# Mutating a nanobody against a pneumococcal phosphate transporter

The target is the sodium-dependent phosphate transporter of Streptococcus pneumoniae, possibly just one domain of it.

Target sequence: MHLGNYAAKAFDLSYKYIIDLDEKVAEKGHKTEEAINTIDEQLTRYLIALSSEALSQKESEVLTNILDSSRDLERIGDHTEALLNLTDYLQRKNVEFSDAALKELEEVYRQTSDFIKDALDSVENNDIEKARSLVERHEAINKIERVLRKTHIKRLNKGECSTQAGVNFIDIISHYTRVSDHAMNLAEKVFAEQI

Starting nanobody, numbered sequentially along the chain: QVKLEESGGGLVQAGRSLRLSCAASEHLFGLLIIGWFRQAPGKERESVAVIFPRIDSISYADSVKGRFTISRDNAKKTLYLQMNSLKPEDTAVYYCAALTGRVGFSLSWGQGTQVTVSS

Every structure and outcome here is a computer prediction, and none is a lab measurement.

## CDR2 and the surface around target E59

Problem: Is S59H worth making in the binder's CDR2?

Solution: Not for binding; no change is expected, so the starting design remains the baseline. Serine only grazes target A54, L55 and E59. The larger histidine rests against target E53 and L55, but this closer fit brings no apparent benefit.

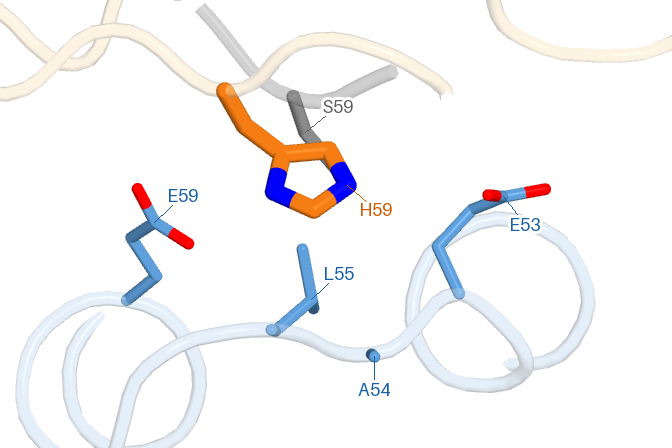
S59H near target E53, A54, L55 and E59, with the old side chain in gray, the new one in orange and the target in blue. In every panel, a dashed line is a polar contact in that particular model; only those that persist from model to model count as bonds in the text.

Problem: Does R54N in CDR2 compromise binding?

Solution: Yes, predicted binding suffers. Arginine lightly touches target N126 and E193, while asparagine just brushes target V62, and binder R102 stops packing against target N126. Losing a positive charge near an acidic residue may contribute.

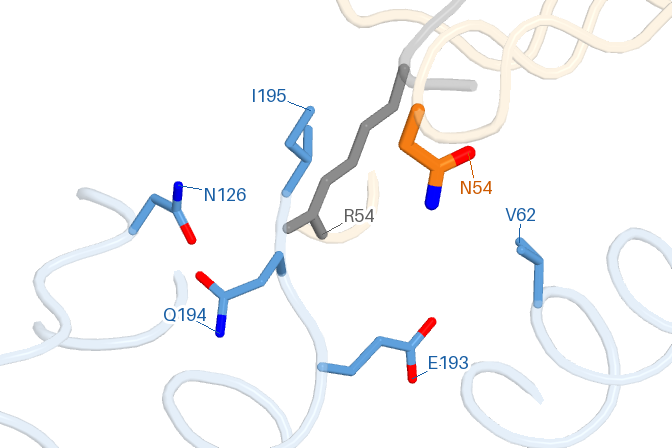
R54N with target V62, N126 and E193.

Problem: Would F52N in CDR2 tend to improve or spoil binding?

Solution: It is predicted to spoil it badly. Phenylalanine lies against target E59 and L63, and with asparagine no reliable binding pose emerges. A small polar amide is probably a poor substitute for a broad hydrophobic ring next to leucine.

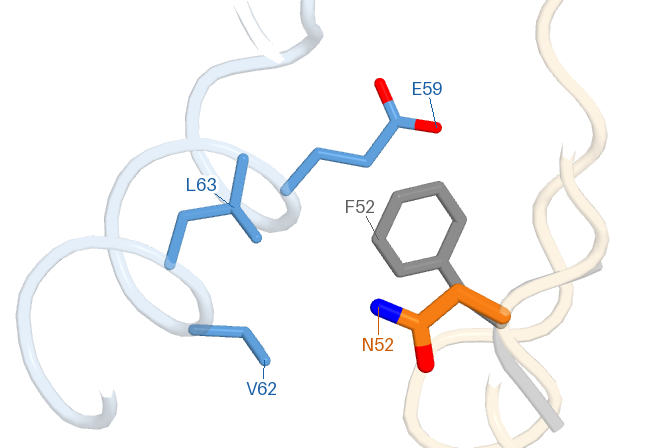
F52N with target E59, V62 and L63.

## Around the three CDRs

Problem: How about G104T in CDR3? Is it worth it?

Solution: Probably not; binding is predicted to fall. Glycine makes no consistent contact, and threonine only skims target L120 and E124. Next door, binder F105 loses its packing on target S69. The branched side chain may disturb the loop while offering little in return.

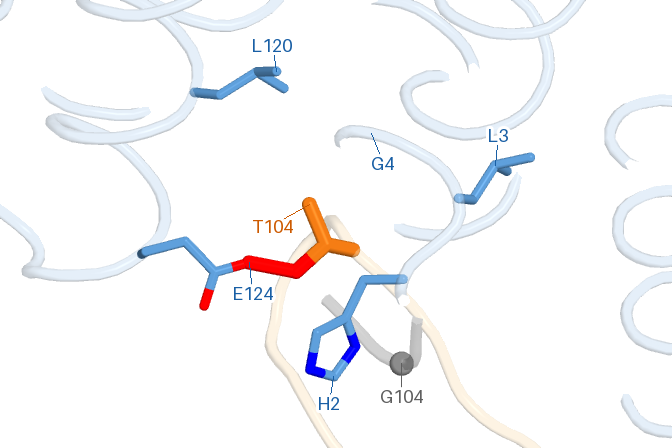
G104T with target H2, G4, L120 and E124, the old binder overlaid on the new pose.

Problem: Does S57N in CDR2 weaken binding?

Solution: Yes, the predicted loss is large. Serine packs against target E59 and hydrogen bonds to it, whereas the mutant has no convincing pose. Asparagine can donate hydrogen bonds too, so the site seems to depend on the small size and short reach of serine.

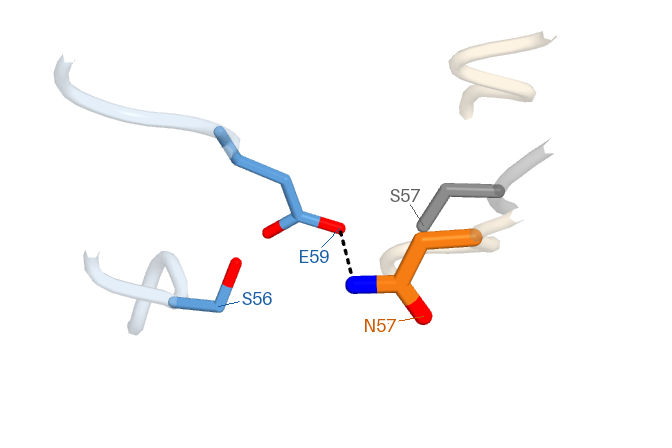
S57N with target S56 and E59.

Problem: Is F52H in CDR2 likely to help or hurt?

Solution: It is predicted to hurt severely. Phenylalanine's packing on target E59 and L63 again gives way to an uncertain pose. Histidine keeps an aromatic ring, but a smaller and more polar one, which suggests that ring shape alone is not enough.

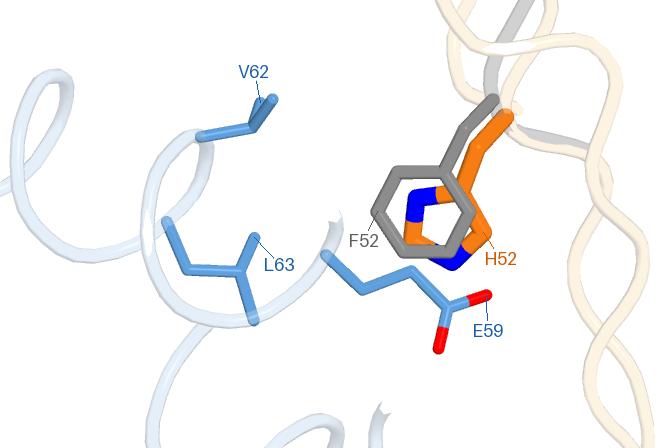
F52H with target E59, V62 and L63.

Problem: Is there anything to gain from I33G in CDR1?

Solution: Probably not; weaker binding is expected. Isoleucine sits at the edge of target Y46, V62 and I66, and glycine has no lasting contact. Binder L32 now packs on target I66, and binder R54 hydrogen bonds to the backbone of target V123 and E124. However, binder F37 loses target A49 and binder R102 loses target N126. The isoleucine may be supporting the wider interface.

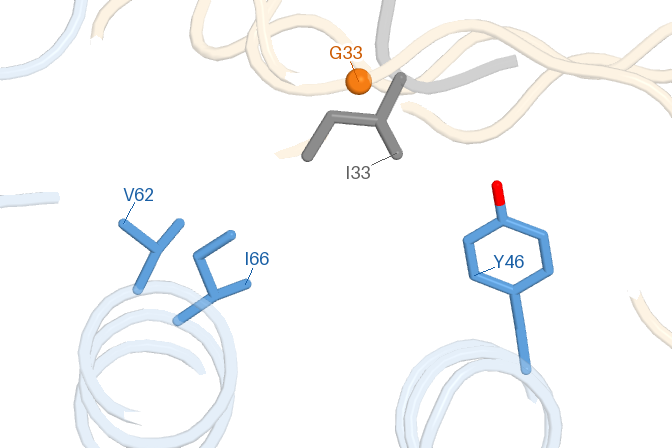
I33G with target Y46, V62 and I66.

## CDR3 and the target's N-terminus

Problem: Does G104N in CDR3 compromise binding?

Solution: It doesn't; predicted binding strengthens, and this mutant becomes the baseline. Where glycine had no stable contact, asparagine packs on target H2 and G4 and hydrogen bonds to the backbone of G4 and N5 and to the N5 side chain. Its own backbone bonds to target E124.

The neighbors join in. Binder V103 pairs backbone to backbone with target G4, and binder R102 gains packing and a backbone hydrogen bond with target E124, though it gives up its bond to N126. An amide can both donate and accept hydrogen bonds, which likely suits the exposed backbone at the start of a target helix.

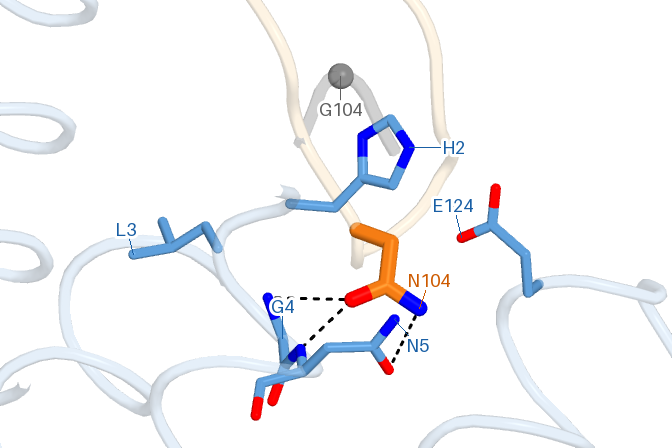
G104N with target H2, G4, N5 and E124, the old binder overlaid on the new pose.

Problem: Would N104F tend to improve or spoil binding?

Solution: It is predicted to leave binding far weaker than the new baseline. Phenylalanine packs widely, on target H2, G4, N5, L120 and E124, and its backbone bonds to H2. But asparagine's hydrogen bonds vanish, as do those from the backbone of binder R102 and V103 to target E124. Extra packing apparently cannot replace this polar network.

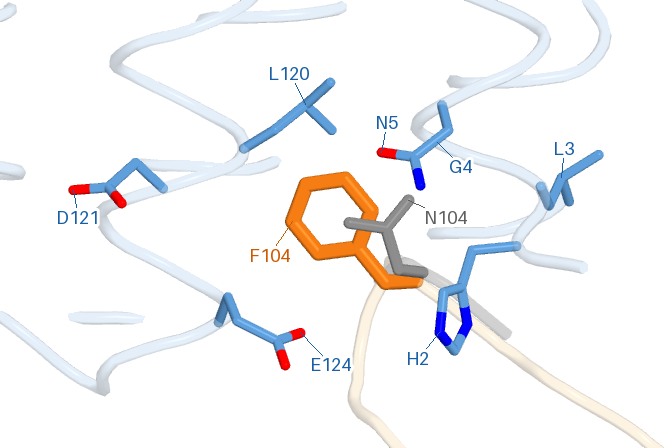
N104F with target H2, G4, N5, L120 and E124.

Problem: Is F105Y in CDR3 worth a try?

Solution: Not for binding; the prediction is about level, and the baseline stays. Both rings pack on target L3, L43, I66 and S69, and both residues pair with the L3 backbone. Binder F52 picks up target L50, but the added hydroxyl seems to be simply tolerated.

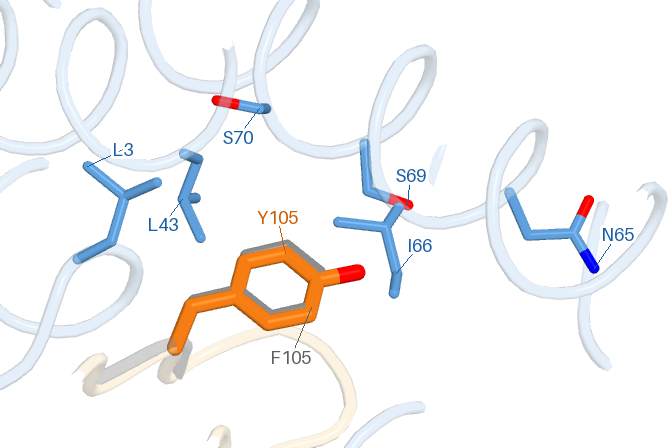
F105Y with target L3, L43, I66 and S69.

Problem: Does S106M in CDR3 harm binding?

Solution: No, predicted binding is intact, though no better, so serine stays. Methionine turns a glancing contact with target H2 into real packing. Covering more of this residue near the chain's end seems to matter little.

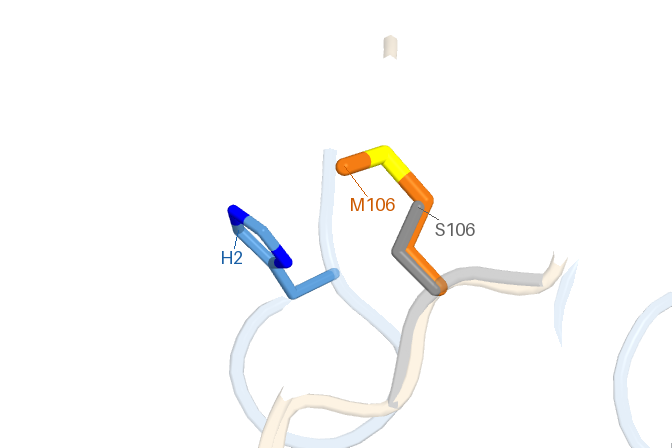
S106M with target H2.

Problem: Is N104L in CDR3 likely to strengthen or weaken the binder's hold on the target?

Solution: It is predicted to weaken it greatly. Leucine is close to asparagine in size, but its side chain cannot hydrogen bond, and it packs only on target M1. The bonds to target G4, N5 and E124 disappear, including those from binder R102 and V103. New packing of binder R54 on target I195 and binder F105 on target S70 does not compensate. The amide looks like the important feature.

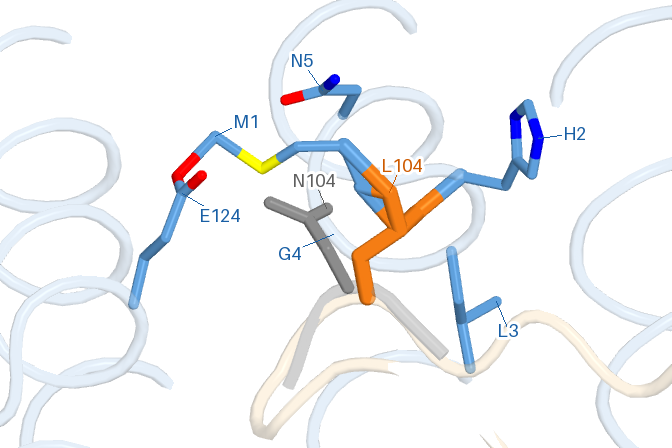
N104L with target M1, H2, G4, N5 and E124.

## CDR3 beside target V123 and E124

Problem: Would V103P be worth making in the binder?

Solution: Probably not; binding is predicted to fall sharply. Valine packs on target L73, L120, V123 and L186, while its backbone bonds to target G4 and E124. Proline keeps only the V123 contact, and binder R102 and N104 also lose contacts. Proline has no backbone NH and restricts the chain's shape, both plausible problems for a loop that binds through its backbone.

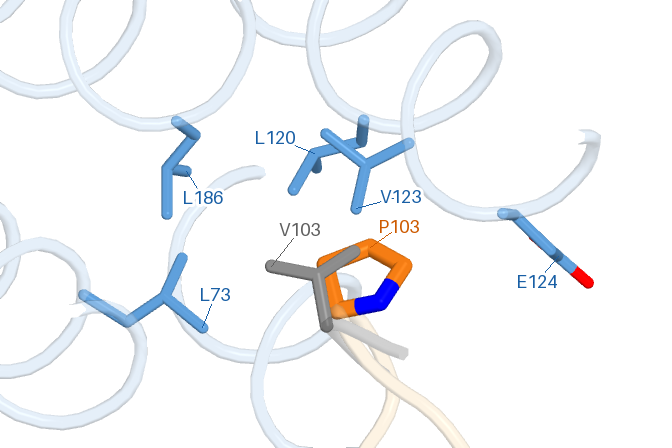
V103P with target L73, L120, V123, E124 and L186.

Problem: Does G101H in CDR3 compromise binding?

Solution: Yes, heavily, in the prediction. Glycine hardly meets target E124, and histidine packs against it. Yet binder R102 and V103 lose their backbone bonds to that same glutamate, and binder N104 no longer packs on target G4. Glycine may provide the room or flexibility these neighbors need.

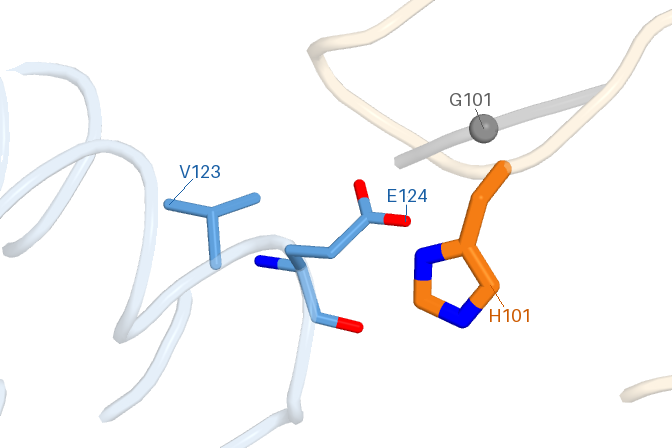
G101H with target V123 and E124.

Problem: Would R102G in CDR3 tend to help or hinder binding?

Solution: It is expected to hinder it greatly. Arginine lies along target V123, E124 and N126, with its backbone bonded to E124. Glycine only grazes V123. Binder A97 gains packing on target Y46, but binder V103 loses target L73 and binder N104 loses its bond to target E124. The long side chain probably steadies this whole stretch.

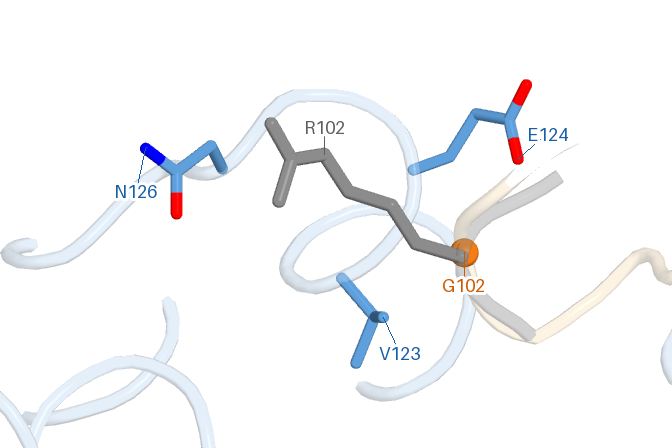
R102G with target V123, E124 and N126.

## The loops near target V62 and H2

Problem: What about F52K in CDR2? Is it worthwhile?

Solution: Probably not; a steep drop in binding is predicted. In the baseline, phenylalanine covers target L55, E59, V62 and L63. Lysine could in principle pair with E59, but the mutant yields no dependable pose. Like asparagine and histidine, it is probably too polar for this largely hydrophobic patch.

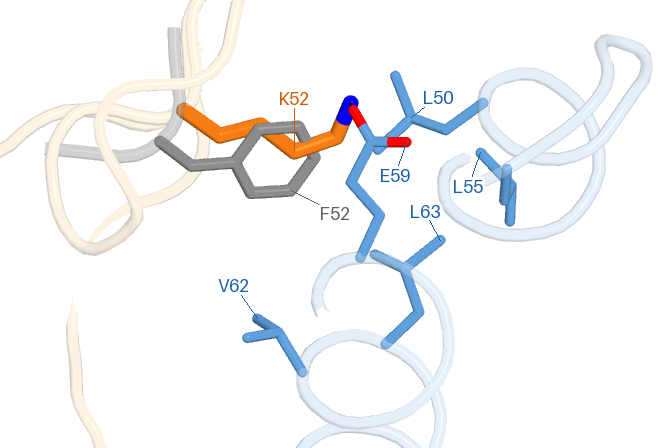
F52K with target L55, E59, V62 and L63.

Problem: Does L32Q in CDR1 weaken binding?

Solution: It doesn't; binding is predicted to improve, and L32Q joins G104N in the baseline. Leucine has no regular contact, and glutamine only brushes target V62 and I66. Binder I33 now packs on target Y46 and binder F105 on target S70, while binder V103 loses target L73. These contacts do not clearly explain the gain, especially as the S70 contact also appears in mutants that fare badly.

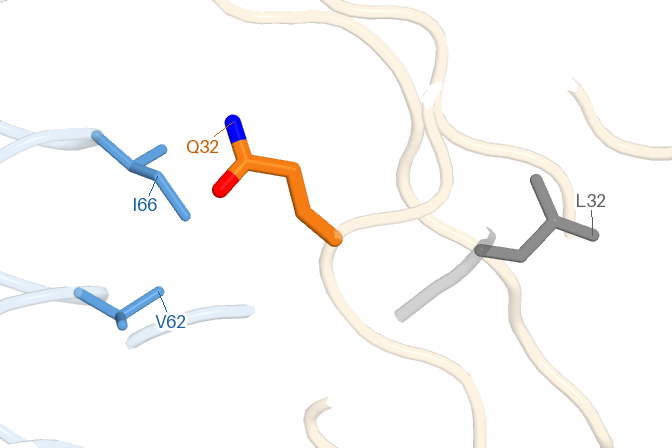
L32Q with target V62 and I66, the old binder overlaid on the new pose.

Problem: Would S106E in CDR3 tend to improve or spoil binding?

Solution: It seems to do neither in the prediction, so the baseline stands. A faint contact with target H2 becomes a faint one with M1. Binder V103 gains packing on target L73 and E124, while binder F105 loses its backbone bond to target L3. These shifts may cancel out.

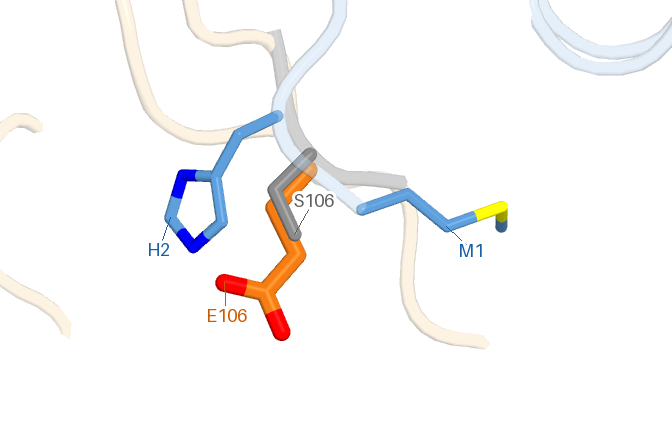
S106E with target M1 and H2.

## The whole interface

The best design carries L32Q and G104N. Its modelled interface is confident, and its predicted binding is far better than that of the starting nanobody.

Final sequence: QVKLEESGGGLVQAGRSLRLSCAASEHLFGLQIIGWFRQAPGKERESVAVIFPRIDSISYADSVKGRFTISRDNAKKTLYLQMNSLKPEDTAVYYCAALTGRVNFSLSWGQGTQVTVSS

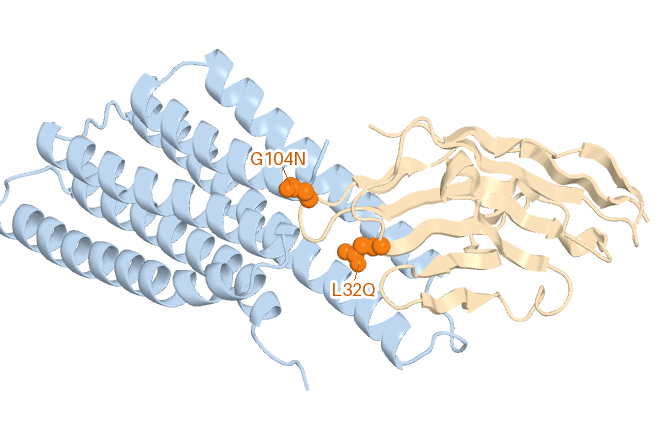
The final complex, with the target in pale blue, the binder in pale orange and the L32Q and G104N side chains as orange spheres.

The predictions favor a CDR3 that hydrogen bonds to both the target's N-terminus and target E124. In the binder, that means asparagine at 104, a flexible glycine at 101, a long arginine at 102 and a hydrophobic valine at 103 with its backbone free to bond. Either phenylalanine or tyrosine suits 105, against target L3, L43 and I66.

In CDR2, they favor the hydrophobic ring of F52 over target L55, V62 and L63, the small hydroxyl of S57 beside target E59, and arginine at 54. In CDR1, they prefer glutamine to leucine at 32 and isoleucine to glycine at 33. Binder F37, V50, L99, L107 and W109 cover the hydrophobic surface around target L43, Y46 and L50, though no mutant tests them. Binder positions 59 and 106 tolerate the changes tried without gaining from them.

The predictions argue against polar residues at binder position 52, asparagine at 54 or 57, bulk at 101, glycine at 102, proline at 103, and threonine or hydrophobic side chains at 104. Added packing is a poor trade when it costs CDR3 its hydrogen bonds to target G4, N5 and E124.